Designing a minibinder for a Corynebacterium DNA repair methyltransferase

The target is methylated-DNA--[protein]-cysteine S-methyltransferase from Corynebacterium: MDMFALRTLDTPFGPLTVVAGDAGVRRVLFRGALIDDRPGSGVAARHATQAVGEIGEYLAGERQVFEVSLDVPEPVTFTQRAQAALRGIPFGETVSYAELAELAGNARAFRAAGSACASNPLPVLVPCHRVLASGGGIGGFAGGLTFKRGLLELEGMRF

The starting binder has 65 residues: LEYFFEILKKNGDKDKVYEILKKAYEIVKKAVDNDDDGFGEEKAYLHHFLRMVEVYMEILEQERQ

Here is the predicted structure of the unmutated complex.
């Protein structure tokens, strides 16, 4: 019995794979061609199909807000609170790592906010690309800086 | 490494593949936990590797049930 659906979308920055279960999308993976797609059935397949469609629309400039369900934990730890706070950063806006740390409940924890971005299981859908270094640098991104820069430019920002 | 996953996909021994993934996960997790550079591109890449390993292990676990 296959509980997970995996779908891969080709993008100008390489393939992305969405992993969904019954509660929603659980992962977005860069270089997803390394893991075989699993069509799945039922609710999981619907979540995965919806996510791929919405990411495709976003990358085409046709969508700014995602509606697909995400399977994320209650925000108990600092990492979980920082990842939850990422979801509140609007399309076309950015915050610094220090500002993210403050939103997550500890303004001094800017290194931990960086780690929360690095460990984000749902990049693109949870917009860790919208977090920048306070000195004006682009910061990091698990998908590589070309991808991060591309997303920021898509959102109307110049780098 | 992408080569790492490609080799594992071709291996027919699912139990051996699972144990290799578990060991790789432990090694990389320890390296990530010991690195205090929260902004580093290398750390973000290593976290992504961990996410891929987790998914592969979950798939193998479901196939054994």
């Amino acid at each position: 019995m296959d509980m997970f659906a995996l779908r891969t979308l080709d993008t100008p920055f390489g393939p992305l794979t969405v992993v969904a279960g019954d509660a929603g999308v659980r992962r977005v993976l860069f270089r997803g061609a390394l893991i075989d797609d699993r069509p799945g059935s039922g609710v999981a397949a619907r979540h995965a199909t919806q996510a791929v469609g919405e990411i495709g629309e976003y990358l085409a400039g046709e969508r700014q807000v995602f509606e697909v369900s995400l399977d994320v934990p209650e925000p108990v730890t600092f990492t979980q609170r920082a990842q939850a706070a990422l979801r509140g950063i609007p399309f076309g806006e950015t915050v610094s790592y220090a500002e993210l740390a403050e939103l997550a409940g500890n303004a001094r924890a800017f290194r931990a906010a960086g780690s929360a971005c690095a460990s984000n299981p749902l990049p693109v859908l949870v917009p860790c690309h919208r977090v920048l270094a306070s000195g004006g640098g682009i910061g990091g991104f698990a998908g590589g800086l070309t991808f991060k820069r591309g997303l920021l430019e898509l959102e109307g920002m110049r780098f | 490494l992408e080569y790492f996953f490609e080799i594992l996909k071709k291996n027919g021994d699912k139990d051996k593949v699972y144990e290799i993934l578990k060991k790789a996960y432990e090694i990389v997790k320890k390296a990530v936990d010991n690195d205090d550079d929260g902004f580093g591109e290398e750390k973000a890449y290593l976290h992504h590797f961990l996410r891929m390993v987790e998914v592969y292990m979950e798939i193998l676990e479901q196939e054994r049930q």

The binder's third helix lies across target strand residues R26 to L29 and reaches a target helix bearing S115 and A118. The binder loop before it meets the target's Y97, F110 and R111, while the binder's first helix touches target L34.

All structures and binding effects here come from computation, not experiment. Each variant is made from, and compared with, the best design so far, called the incumbent.

1. Problem: What do G38P in the loop and K43Y in helix 3 do? Solution: The variant ranks higher and becomes the incumbent. Glycine only grazed the target, whereas P38 rests against its R111 and G114. Y43 keeps a hydrogen bond to target S115 and adds packing against S115 and A118. A stiffer loop and broader contact may both help, but their effects cannot be separated.

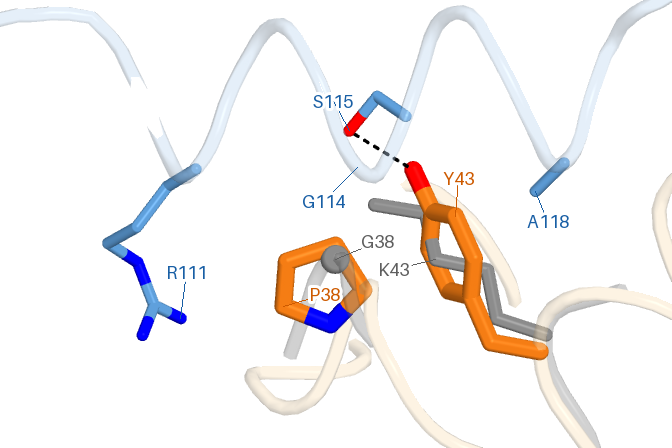
G38P and K43Y beside target R111, G114, S115 and A118, with old side chains gray, new ones orange and target residues blue. The close-ups each come from a single predicted structure, whose polar contacts are dashed; the text counts only contacts that most of the models share.

2. Problem: How does D37W in the loop fare? Solution: Computed binding is about the same, so the incumbent stays. Aspartate merely brushed target R111, and the much larger tryptophan finds no lasting contact.

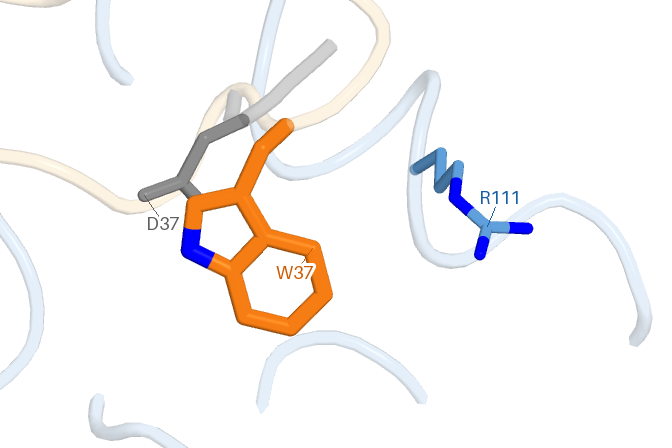
D37W near target R111.

3. Problem: What about R51K in helix 3? Solution: It ranks level and is not kept. Arginine touched target P121 and sat near the like-charged R27. Lysine packs against target R27, L29 and P121 and hydrogen-bonds to the V28 and N120 backbones, but remains positive, so any repulsion may persist.

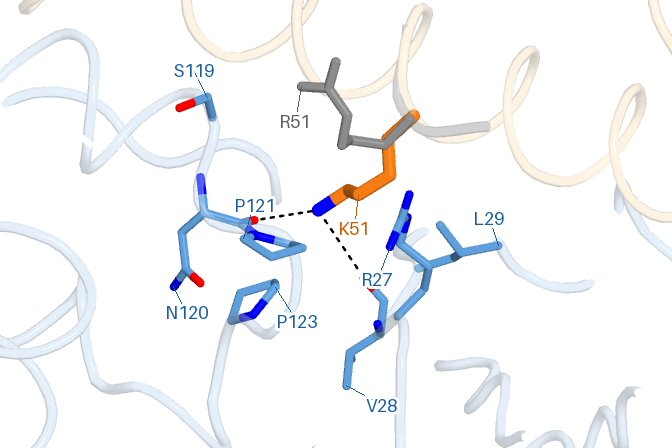
R51K among target R27, V28, L29, N120 and P121.

4. Problem: What happens with L1M and E63K, near opposite ends of the binder? Solution: The ranking hardly moves, and the incumbent stands. Neither residue at position 1 holds onto the target. K63 gives up glutamate's salt bridge to target R38, suggesting that this pairing contributes little.

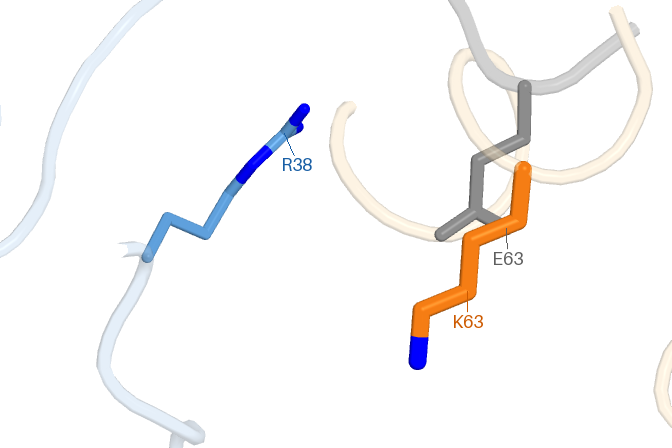
E63K near target R38.

5. Problem: How do M52Y and E54K in helix 3 perform? Solution: The variant underperforms in silico and is dropped. Y52 keeps methionine's contact with target L29, reaches L34 and I35, and hydrogen-bonds to the R31 backbone. K54, however, replaces a salt bridge to target R27 with a like charge, the likelier cause of the decline.

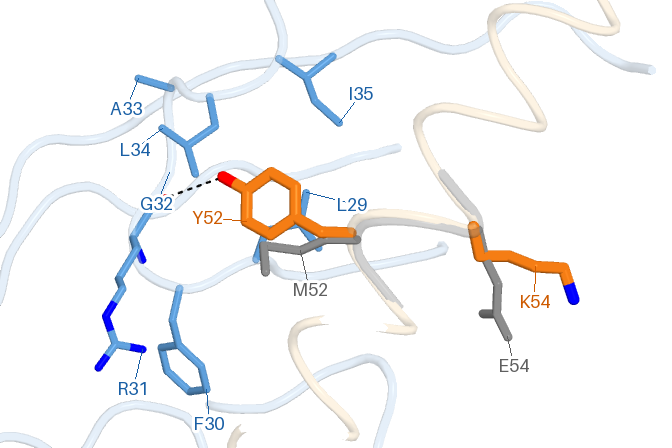
M52Y and E54K, with target L29, R31, L34 and I35.

6. Problem: What does I59V, late in helix 3, change? Solution: Predicted binding holds steady, and I59 is retained. Both side chains lean on target R38, so the extra carbon seems dispensable here.

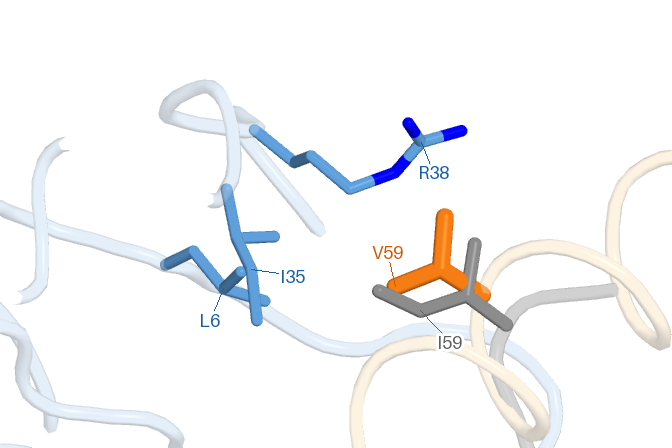
I59V beside target L6, I35 and R38.

7. Problem: What if F5I in helix 1 accompanies R51K? Solution: This is expected to be a weaker binder, so it is discarded. I5 touches target L34, where the incumbent's F5 has no stable contact, and K51 packs against target R27, N120 and P121. Since R51K alone was neutral, suspicion falls on F5I or the combination, though the contacts do not explain the loss.

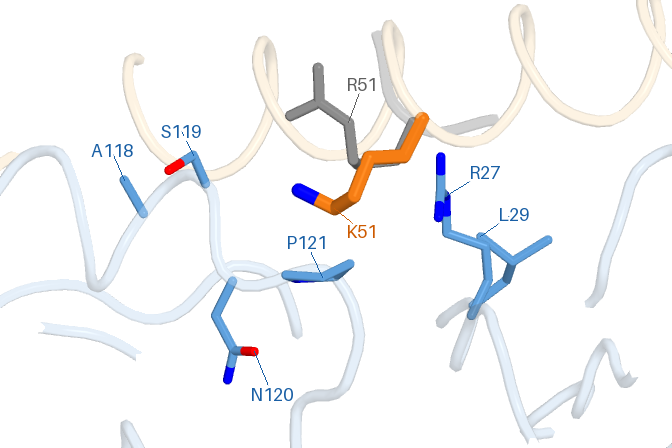
R51K among target R27, L29, N120 and P121.

8. Problem: How do G40M in the loop and E58L in helix 3 fare? Solution: Computed binding goes down, and neither is kept. L58 trades a salt bridge with target R26 for packing against F4. M40 makes no lasting contact, while binder F39 loses its backbone hydrogen bond to target G140 and binder A44 leaves target F141. The lost charge pair or a disturbed loop could be responsible.

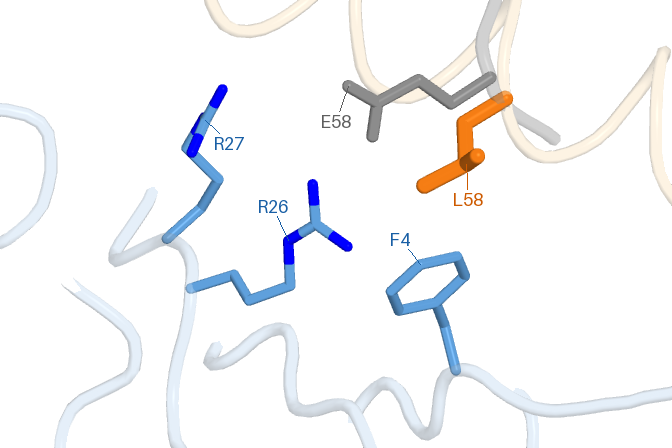
E58L beside target F4, R26 and R27.

9. Problem: What about P38V in the loop with A44L in helix 3? Solution: The variant ties with the incumbent, which stays. V38 touches target R111 and G114 as proline did. L44 adds target A118 and G140 to alanine's contacts with F141 and A142. Meanwhile, binder F39 loses its hold on target R111 and G140, and binder E41 leaves target L145, so gains and losses may cancel.

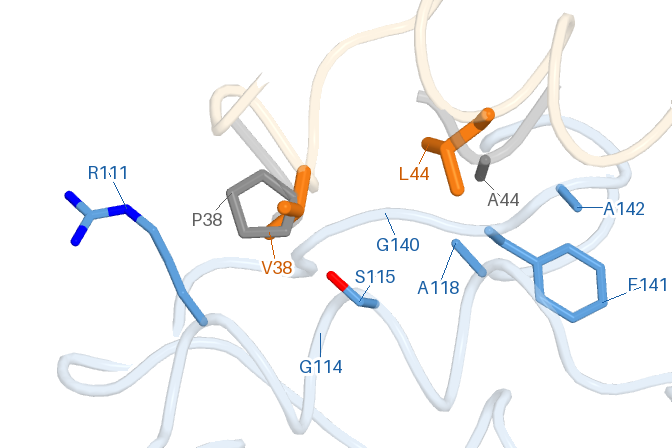
P38V and A44L, with target R111, G114, A118, G140, F141 and A142.

10. Problem: What do the loop mutations D37E and F39H do? Solution: The pair ranks lower and is set aside. E37 has no stable target contact. H39 keeps target Y97 and the backbone bond to G140 but loses phenylalanine's packing against F110, R111 and G114. The smaller, more polar ring probably fills this spot less well.

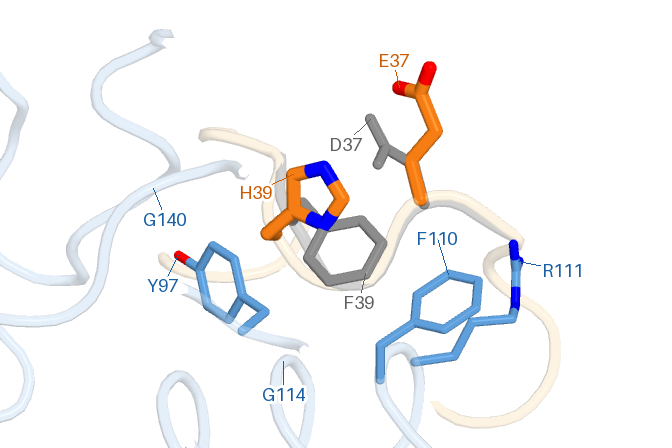
D37E and F39H, with target Y97, F110, R111, G114 and G140.

11. Problem: How does M52V in helix 3 perform? Solution: It makes little difference in silico and is not carried forward. Valine preserves the contact with target L29 and adds L34, so methionine's length appears unnecessary.

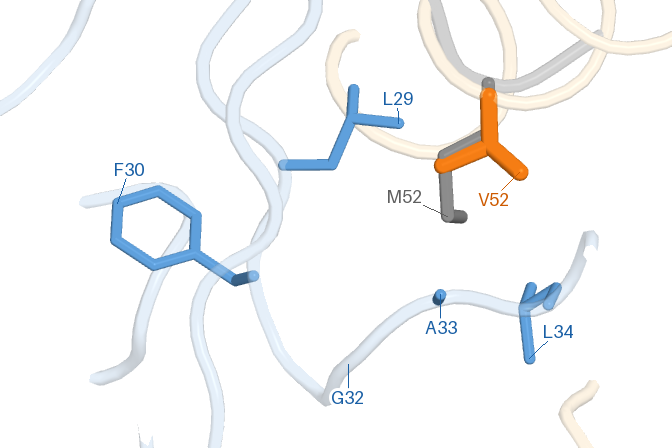
M52V beside target L29, F30 and L34.

12. Problem: What follows from E2D and F39Y, both in loops? Solution: The variant ranks about even, leaving the incumbent in place. D2, like glutamate, only skims target R31 and L34. Y39 preserves packing against target Y97, R111 and G114 and hydrogen-bonds to the F110 and R111 backbones. A six-membered aromatic ring seems to suit this site with or without a hydroxyl.

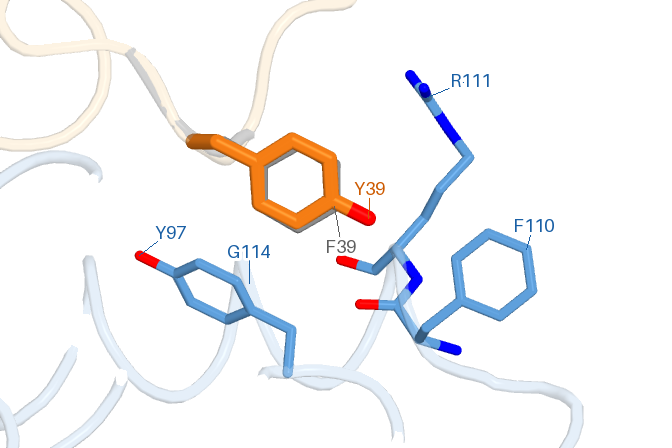
F39Y among target Y97, F110, R111 and G114.

13. Problem: And M52E in helix 3? Solution: Computed binding is essentially unchanged, so methionine remains. Glutamate exchanges packing against target L29 for a salt bridge with R31. The position apparently accepts either kind of interaction.

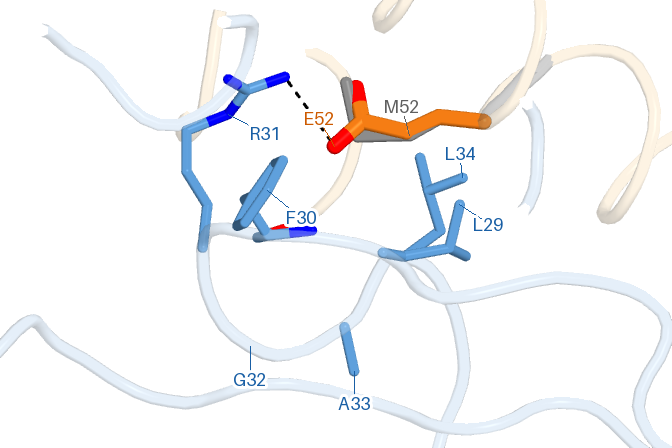
M52E near target L29 and R31.

14. Problem: How do F39L in the loop and E41Y in helix 3 fare? Solution: The model expects a weaker binder, and the incumbent stays. L39 keeps target Y97 and G140 but loses F110, R111 and G114, and binder P38 slips off G114 too. Y41 touches target G144 instead of L145. The echo of F39H suggests that position 39 needs its large ring, although neither replacement was tested alone.

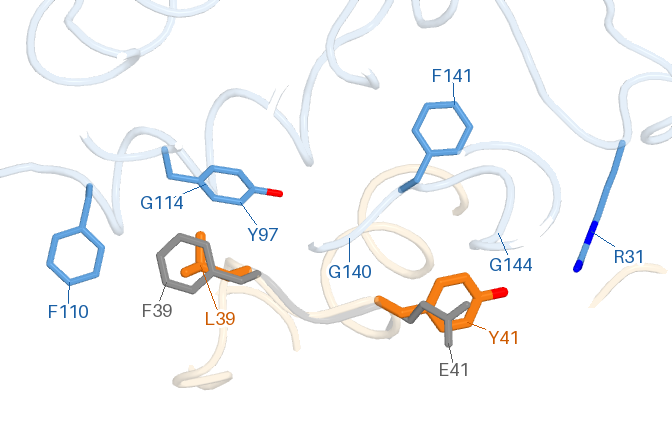
F39L and E41Y, with target Y97, F110, G114, G140 and G144.

15. Problem: What do E41Q and V55I in helix 3 do? Solution: The variant outperforms in silico and takes over as incumbent. Q41 keeps target L145, adds G140 and hydrogen-bonds to the F141 backbone, plausibly because an amide can donate a bond where glutamate cannot. I55 retains target V19 and R27 and reaches F4, losing L29 and I35 in this model. Either mutation, or both, could supply the gain.

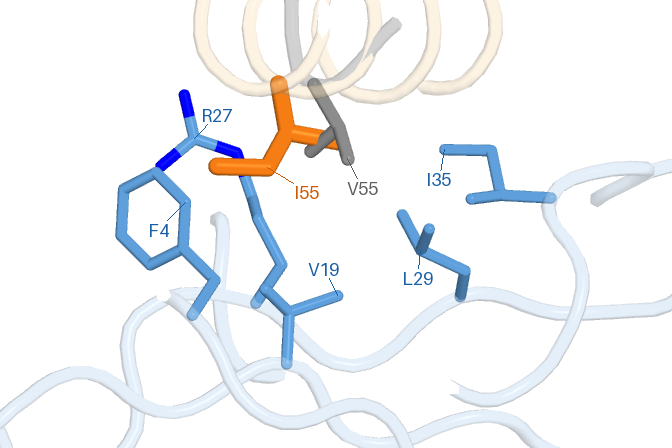
V55I among target F4, V19, R27, L29 and I35.

16. Problem: What about Y56D in helix 3? Solution: It ranks alongside the incumbent and is not adopted. Tyrosine lay against target I35, whereas aspartate touches L34 and forms a salt bridge with R31, apparently an even exchange.

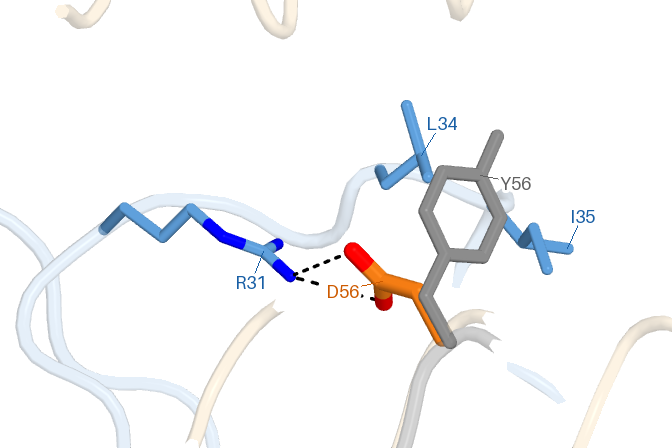
Y56D near target R31, L34 and I35.

17. Problem: How does H47M in helix 3 perform? Solution: Computed binding goes up, and the mutation is kept. Methionine meets the same target residues as histidine, A118 and S119, but its flexible, nonpolar chain may fit them better. Binder L8, V17 and L21 also gain contact with target L34, so a wider shift in the pose may contribute.

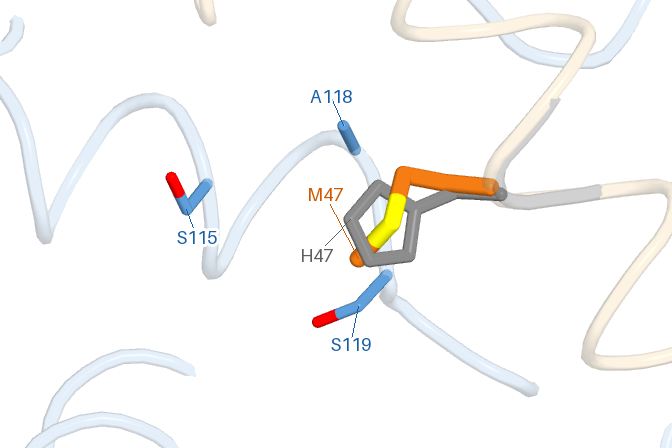
H47M beside target S115, A118 and S119.

The best design carries G38P, E41Q, K43Y, H47M and V55I. It ranks far higher than the start, with a confidently predicted interface.

Its sequence is: LEYFFEILKKNGDKDKVYEILKKAYEIVKKAVDNDDDPFGQEYAYLMHFLRMVEIYMEILEQERQ

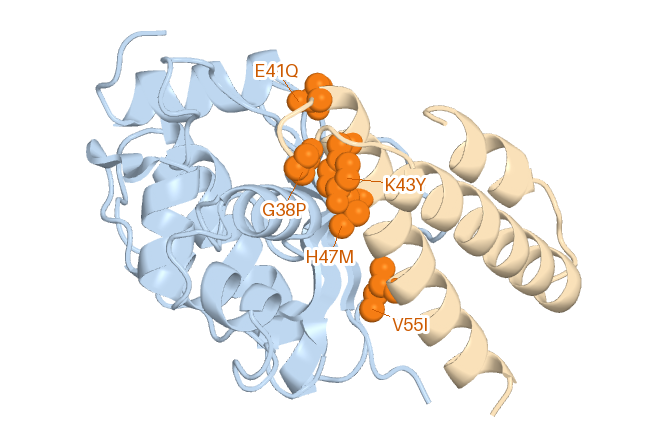
The final complex, with the target pale blue, the binder pale orange and the side chains that differ from the start as orange spheres.

For this target, the predictions favor phenylalanine or tyrosine at binder position 39, against target Y97, F110, R111 and G114. They also favor covering the neighboring stretch of target helix, with proline at binder position 38, tyrosine at 43 and methionine at 47. Glutamine at 41, bonding to the target's F141 backbone, and isoleucine at 55, on the patch around target F4 and V19, complete the preferred set. Of these substitutions, only H47M improves the ranking in a test of its own.

The predictions also favor keeping binder E54 and E58 opposite target R27 and R26, along with F5 and G40. Changing these, or putting histidine or leucine at 39, is best avoided, though each warning comes from a paired mutation. Binder positions 37, 52, 56, 59 and 63 look more forgiving, and the new salt bridges to target R31 bring no predicted gain.